Side-chain swaps in a nanobody against a FliJ family protein

The target was a flagellar FliJ family protein from Nocardioides, or possibly one domain of it.

Target sequence: MTHLDDRGLRAVARVRSVREQDSRIGLQQAVAQVRETTSALVVLEEQLESGVEALGVARGSLADFRALQLGVDALNRRVHESRSSLLAAEVVARAARDRWAADHSRLRAVETLLANRALERRREAARAEARELDDVAGRGWLRGRRAATERARSSRHSSGGAA

Starting nanobody sequence: QVQLVETGGGLVQAGGSLRLSCAASGRITPGDPMAWFRQAPGTEREFVALIFLSGRAKYADSVKGRFVISRDNDKNMAYLQMNSLKSEDTAIYYCGAIINYTGPIKNLVKAIDYWGQGTQVTVSS

Folding the sequences together gives this model.
Amino acid sequence: MTHLDDRGLRAVARVRSVREQDSRIGLQQAVAQVRETTSALVVLEEQLESGVEALGVARGSLADFRALQLGVDALNRRVHESRSSLLAAEVVARAARDRWAADHSRLRAVETLLANRALERRREAARAEARELDDVAGRGWLRGRRAATERARSSRHSSGGAA
Amino acid sequence: QVQLVETGGGLVQAGGSLRLSCAASGRITPGDPMAWFRQAPGTEREFVALIFLSGRAKYADSVKGRFVISRDNDKNMAYLQMNSLKSEDTAIYYCGAIINYTGPIKNLVKAIDYWGQGTQVTVSS
Repeated sequence: MTHLDDRGLRAVARVRSVREQDSRIGLQQAVAQVRETTSALVVLEEQLESGVEALGVARGSLADFRALQLGVDALNRRVHESRSSLLAAEVVARAARDRWAADHSRLRAVETLLANRALERRREAARAEARELDDVAGRGWLRGRRAATERARSSRHSSGGAA
Repeated sequence: QVQLVETGGGLVQAGGSLRLSCAASGRITPGDPMAWFRQAPGTEREFVALIFLSGRAKYADSVKGRFVISRDNDKNMAYLQMNSLKSEDTAIYYCGAIINYTGPIKNLVKAIDYWGQGTQVTVSS
């Protein structure tokens, strides 16, 4: 009865699983880029701080001071470039997170539906088995004759217990 | 041109917590370092905490371990989580943005290009 619906739903689940996996990998790559760019910025920030401190205690000729100032100016430009890269990487990561969240939500919805349908099939099978066992118990003499016949082929563990 | 708005101040009992927010608008370049300062009556404005775009933070010794600075780069906001507040923390708290970080922290007040209006924090005993 639910076979065609489950086939369609399983096909949807497969498509959504592939899409969610692709967007998850994209998010992982975007997060890695944020981490790499952050690490690079930390190094540049520390180099800039050291250069500024060196200017504050600089001794020697005007040429020595100018060389330090040019180095600090170059570090400041690199810091600004690295800040721009980090901000861009963060925009990409937020967009990747949004895409993954949407894909994940769609996948989870169909997985939940399939899980609920599978649980209902198990519940119906259990109810049907319970009804069959009640019928067999009500016709005990027929069960006894069939059990004697079947002993040549199977084990003796009978369904005679409650359960 | 550039506006910095502090919020979250108020009256709190010693040992309590507050979280301050700083919203920046205008021509502040996203990613410029942001800092918190405070000024108690009869004193000069003093450095509290600084945060870089990278997430690196620096703190005044008087607040280390009790205050946590953070930022939200997407919203161009900085936050100051203040825990274990003491009566000595009573002050007007100011947010500032640093366009160029070119000096020691001791000179940082003079290096702030833009200031907010301040938010009062009062810690009662």

The site lay on two helical stretches of the target. One, from T38 to G56, mixed hydrophobic L41, V42, L48 and V52 with acidic E45, E49 and E53. The other, from V72 to R94, presented N76, H80, R83, L86, L87 and E90. Numbering is sequential along each chain and follows no antibody scheme.

All structures, and all verdicts on whether a swap strengthened, weakened or maintained binding, came from computation rather than measurement. Each variant was made from the parent, meaning the best design up to that point. Swapped residues always belong to the nanobody.

1. G31K+S54F changed a CDR1 glycine that grazed target R83 and L87, and a CDR2 serine that rested against target L41 and hydrogen-bonded to E45. The pair was predicted to be strongly deleterious. No reliable binding pose emerged. Loss of the hydrogen bond and crowding by two larger side chains were both plausible causes.

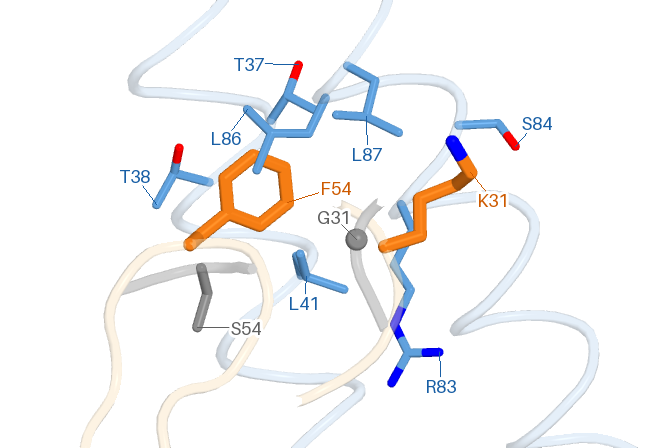
G31K+S54F laid onto the parent's pose near target L41, R83 and L87, with old side chains gray, new ones orange and target residues blue. In every panel, a dashed line is a polar contact in that particular model; only those that persist from model to model count as bonds in the text.

2. L53F+R56I altered two CDR2 residues: L53 sat among target L41, R83, L86 and L87, while R56 lay against target V42 and E45 and formed salt bridges with E45 and E49. The variant scored far below the parent and could not be placed with confidence. Isoleucine cannot pair with glutamates, which may have contributed.

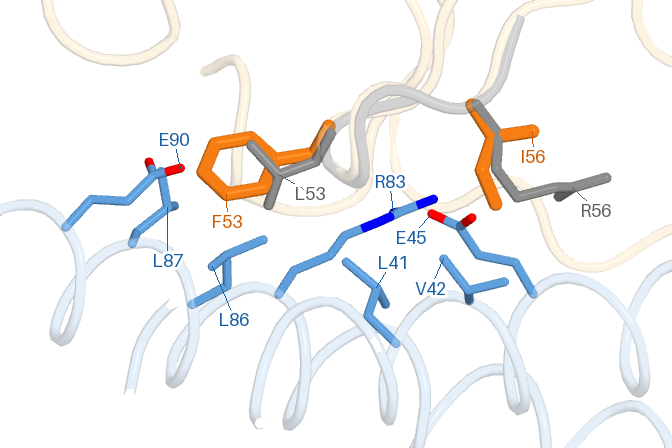
L53F+R56I laid onto the parent's pose, with target L41, V42, E45, R83, L86 and L87.

3. D32S+L53I replaced a CDR1 aspartate at the edge of target R83, along with the leucine that touched target L41, R83, L86 and L87. The result was a large predicted loss, with no dependable pose. Isoleucine is about as hydrophobic as leucine but branches nearer the backbone, so shape may have mattered, although D32S could also have been responsible.

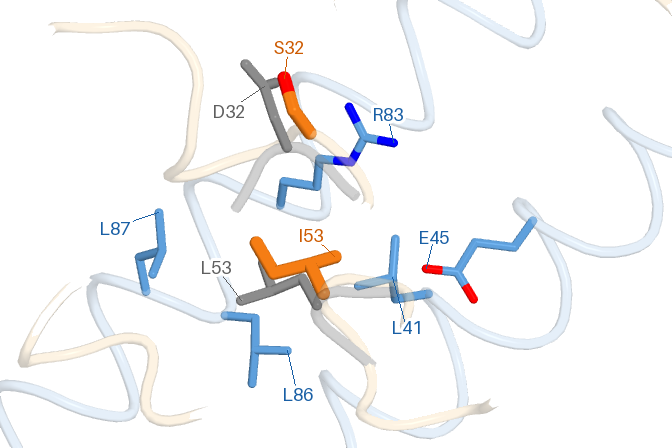
D32S+L53I on the parent's pose, beside target L41, E45, R83, L86 and L87.

4. In F52M+T102I, the old CDR2 phenylalanine leaned on target E45, and the old CDR3 threonine only brushed target V52. These swaps were expected to hurt badly. The binding mode became uncertain, perhaps because flexible methionine could not stand in for a flat, rigid ring, but the two effects were not separated.

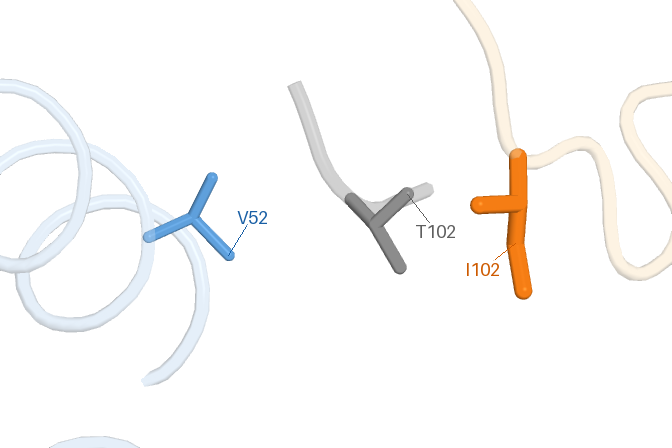
T102I on the parent's pose, next to target V52.

5. S54P+G103N removed the serine that contacted target L41 and E45, and a CDR3 glycine in faint contact with target V52. This was a much poorer predicted binder, lacking a credible pose. Proline has no hydroxyl to offer E45, and both swaps restrict backbone freedom, so either loop might have been distorted.

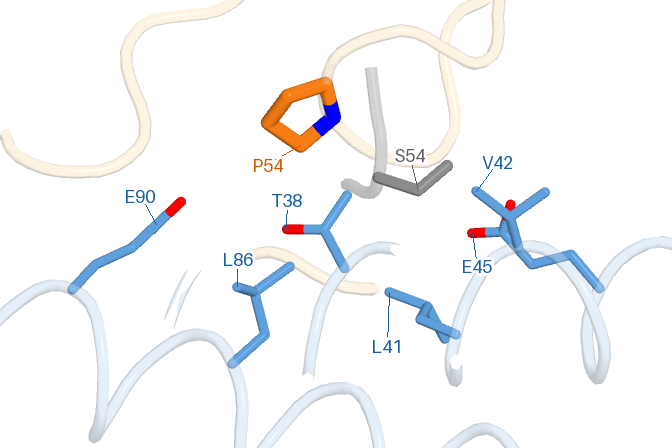
S54P on the parent's pose, among target T38, L41, V42 and E45.

6. G31L changed only the glycine that skimmed target R83 and L87. It scored far below the parent, and no confident complex was obtained. Such marginal contacts did not explain the loss; the CDR1 loop may have accommodated leucine poorly.

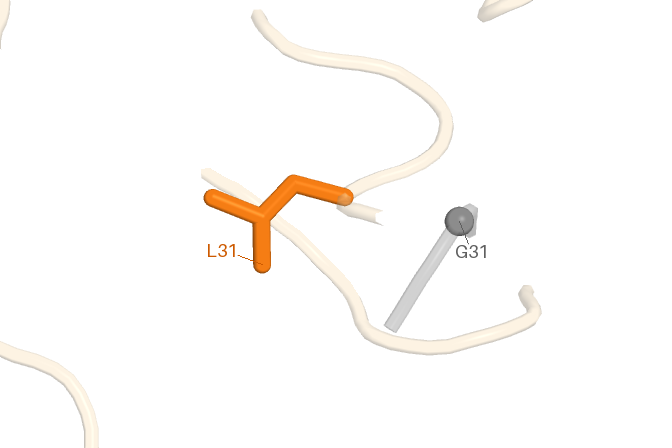
G31L, with no target residue close enough to be drawn.

7. F52I+K58Y exchanged the ring lying against target E45 and a CDR2 lysine that formed a salt bridge with target E49. A large predicted loss followed, leaving the pose unresolved. Tyrosine carries no positive charge and isoleucine no flat face, so both may have suited this acidic stretch less well.

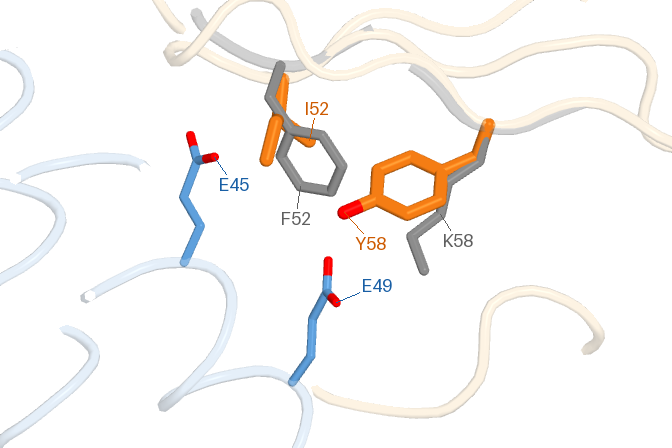
F52I+K58Y on the parent's pose, with target E45 and E49.

8. S54E replaced just the serine that touched target L41 and hydrogen-bonded to E45. The swap was predicted to be highly deleterious, and it gave no trustworthy pose. A longer, negatively charged side chain beside target E45 probably brought both repulsion and crowding.

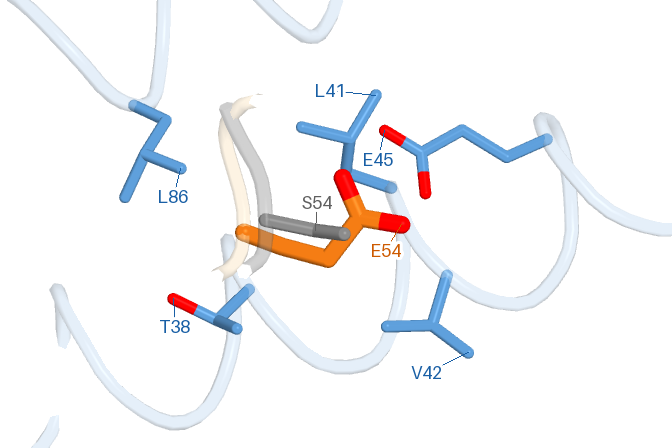
S54E on the parent's pose, near target L41, V42 and E45.

9. P30M changed a CDR1 proline that rested on target L87. The variant scored above the starting design and became the parent. M30 made no lasting target contact itself, but in CDR3, N100 gained a hydrogen bond to target R83 and T102 settled against target L48. The benefit therefore seemed indirect: removing the rigid proline may have let the nanobody seat itself differently.

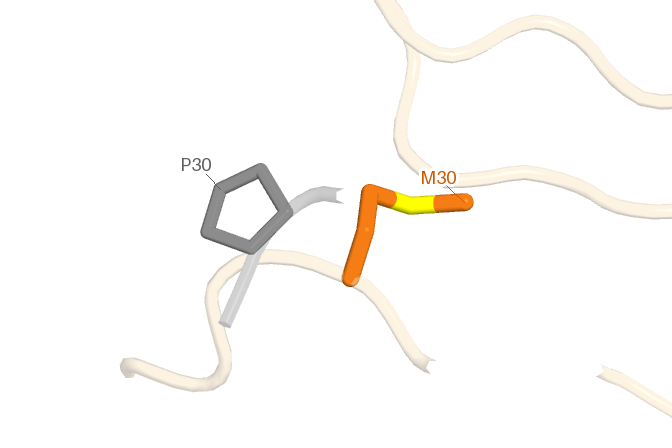
P30M, with the old binder laid onto the new pose and no target residue near enough to be drawn.

10. T29L+R56K altered a CDR1 threonine that lightly touched target L87, and the arginine that lay against target V42 and paired with E45 and E49. The combination was expected to hurt greatly, and its pose was uncertain. Lysine keeps the charge but lacks arginine's broad guanidinium group, which may have been needed to span two glutamates. T29L could not be excluded as the cause.

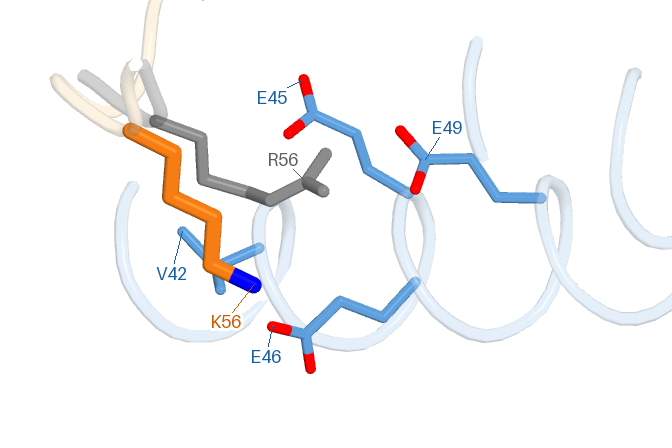
R56K on the parent's pose, facing target V42, E45, E46 and E49.

11. T29R+S54F changed the same threonine near target L87, plus the serine that contacted target L41 and E45. It was a far poorer predicted binder than the parent, with no convincing placement. As in variant 1, a bulky ring had replaced a small hydrogen-bonding group, a likely but not isolated source of the loss.

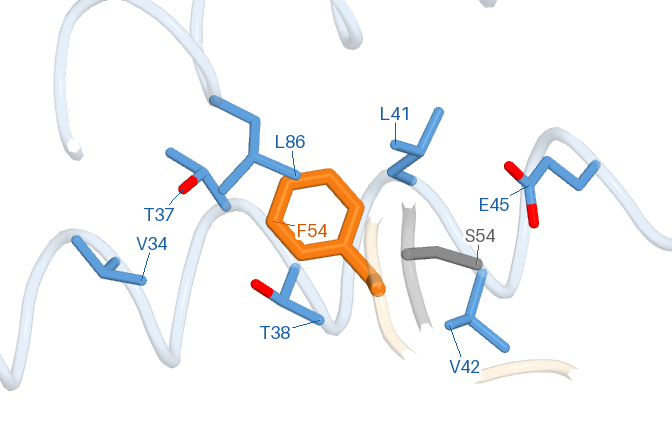
S54F on the parent's pose, among target T38, L41, V42 and E45.

12. D32A+I99E involved CDR1 and CDR3. In this parent, D32 formed a salt bridge with target R83 but also lay near the like-charged target E45, while I99 had no persistent target contact. The pair was predicted to be beneficial, and both swaps were carried forward. A32 only grazed target R83, and E99 made backbone hydrogen bonds with target H80 and R83. Nanobody P33, L53 and N100 gained packing against target R83, L41 and N76, respectively, while the two contacts acquired in variant 9 disappeared. Moving a negative charge away from E45 and toward H80 and R83 may have matched the target's charges better.

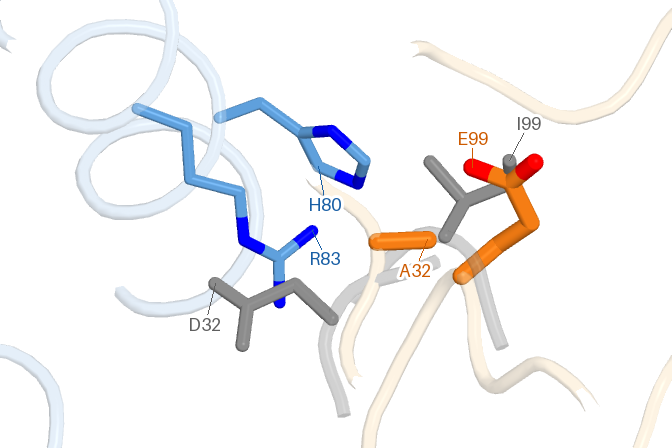
D32A+I99E near target H80 and R83, with the old binder laid onto the new pose.

13. L53F, now on its own, enlarged the leucine nestled among target L41, R83, L86 and L87. It scored far below the parent. Yet F53 touched the same four residues, and nanobody G31 gained a backbone hydrogen bond to target R83. The contacts did not account for the loss, though the ring may have fitted the space less comfortably.

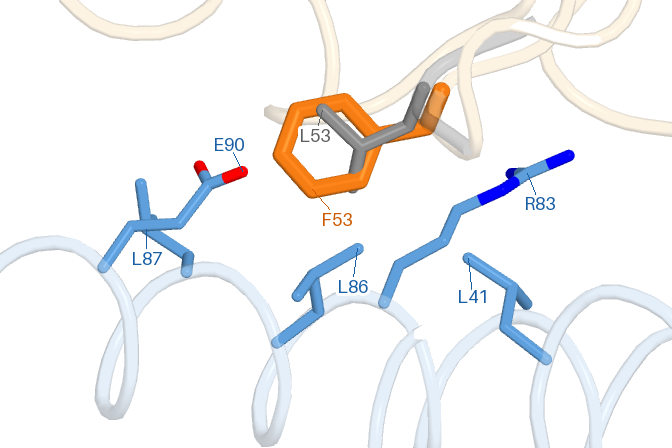
L53F among target L41, R83, L86, L87 and E90.

14. L53W put tryptophan in place of that leucine, again facing target L41, R83, L86 and L87. The predicted loss was large, and no reliable pose remained. Together with L53F, this suggested that the space between the helices favored leucine's size and shape over an aromatic ring.

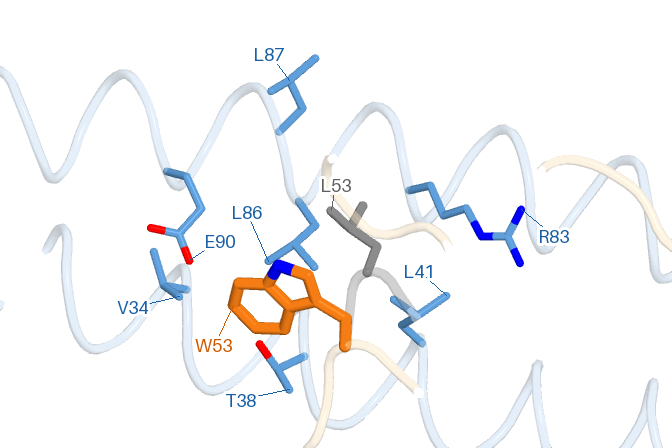
L53W with target T38, L41, R83, L86 and L87.

15. E99I restored the original isoleucine while keeping A32, removing the glutamate that made backbone hydrogen bonds with target H80 and R83. The reversal was predicted to be severely deleterious and yielded no confident pose. This pointed to E99 as important to the gain in variant 12. Because those bonds involved backbone, the glutamate may have acted through loop shape or through general attraction to R83.

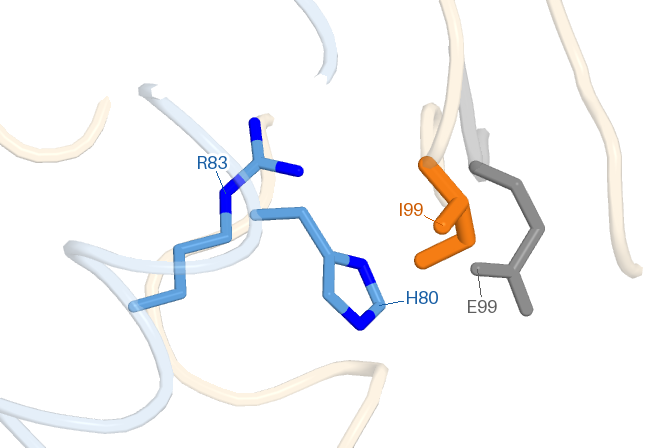
E99I beside target H80 and R83.

16. F52L changed only the phenylalanine lying against target E45. The variant was a much poorer predicted binder, and its position on the target was unresolved. In line with the methionine and isoleucine variants, hydrophobicity alone appeared insufficient. The ring may have provided a flat surface for E45 or supported the neighboring loops.

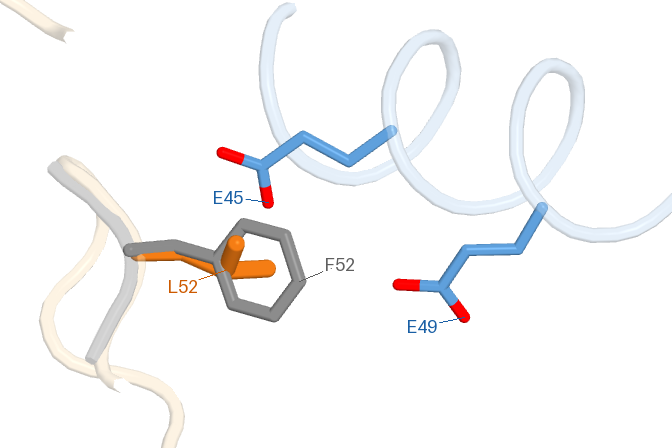
F52L on the parent's pose, with target E45 and E49.

17. Y101L replaced a CDR3 tyrosine that packed against target L48 and E49 and made a backbone hydrogen bond with target N76. This was a predicted gain, and the variant became the parent. L101 kept all those contacts and added target V52, while nanobody F52 gained contact with target E49. A branched aliphatic side chain probably fitted the L48 and V52 patch better than a long ring with a polar tip.

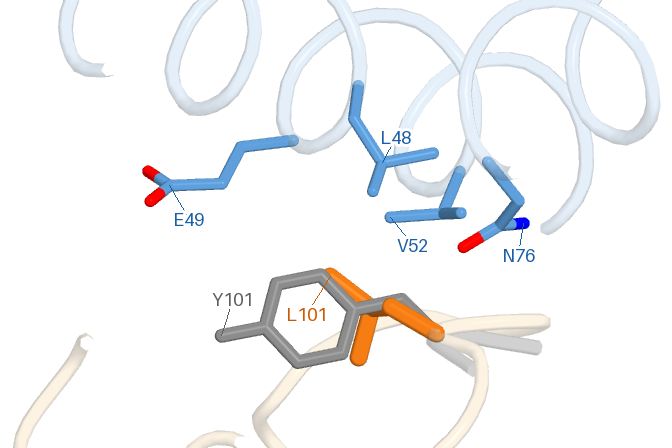
Y101L among target L48, E49, V52 and N76.

18. G31V+L53F changed the glycine at the fringe of target R83 and L87, and the leucine contacting target L41, R83, L86 and L87. The variant scored below the parent and was not kept. V31 now covered target R83, L86 and L87, whereas F53 lay against target T38, L41, V42 and L86, with a backbone hydrogen bond to E45. Nanobody S54 moved from target L41 to V42 and gained a backbone hydrogen bond to E45, and nanobody K58 gained a salt bridge with target E53. Nanobody P33 and R56 lost their packing on target R83 and V42, respectively. The interface appeared to have slid, with valine partly taking over the leucine's place without fully compensating.

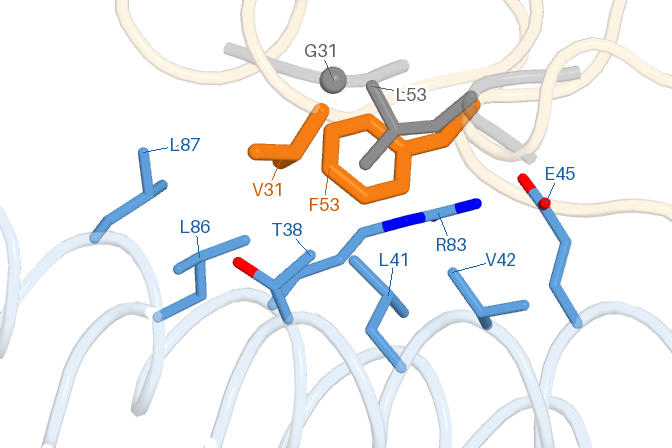
G31V+L53F near target T38, L41, V42, E45, R83, L86 and L87, with the old binder laid onto the new pose.

The best design was variant 17, carrying P30M+D32A+I99E+Y101L. It was a far better predicted binder than the starting nanobody, and its interface was modelled with moderate confidence.

Final sequence: QVQLVETGGGLVQAGGSLRLSCAASGRITMGAPMAWFRQAPGTEREFVALIFLSGRAKYADSVKGRFVISRDNDKNMAYLQMNSLKSEDTAIYYCGAIENLTGPIKNLVKAIDYWGQGTQVTVSS

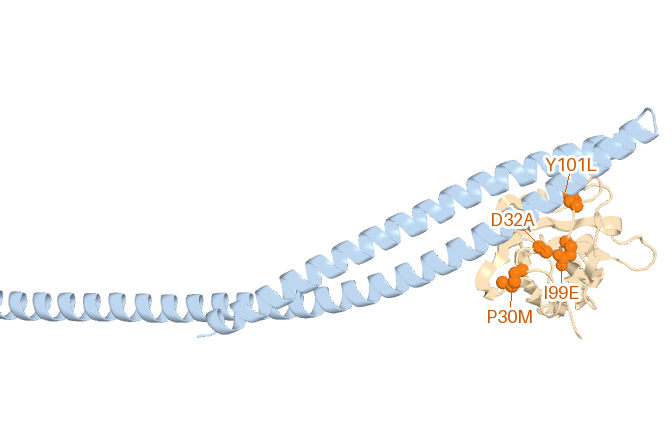
The whole final complex, with the target pale blue, the nanobody pale orange and the side chains that differ from the start as orange spheres.

The predictions favored leaving CDR2 intact as the core of the interface. That meant an aromatic F52 against target E45 and E49, a leucine at 53 between the helices, and a small hydrogen-bonding S54 beside target E45. Positive R56 and K58 complemented target E45 and E49, although neither was changed alone. Nanobody P33 on target R83, P104 on target E53 and G56, and framework N73 and D74 at target E90 and R94 also made contact but were never varied.

The predicted gains came from CDR1 and CDR3. The models favored glutamate at 99 near target H80 and R83, leucine at 101 against target L48 and V52, and methionine over proline at 30, apparently for an indirect reason. Alanine at 32 was retained without evidence of a benefit of its own. The predictions argued against aromatic rings at 53, aliphatic replacements at 52, an acidic or probably any bulky residue at 54, and leucine in place of the glycine at 31.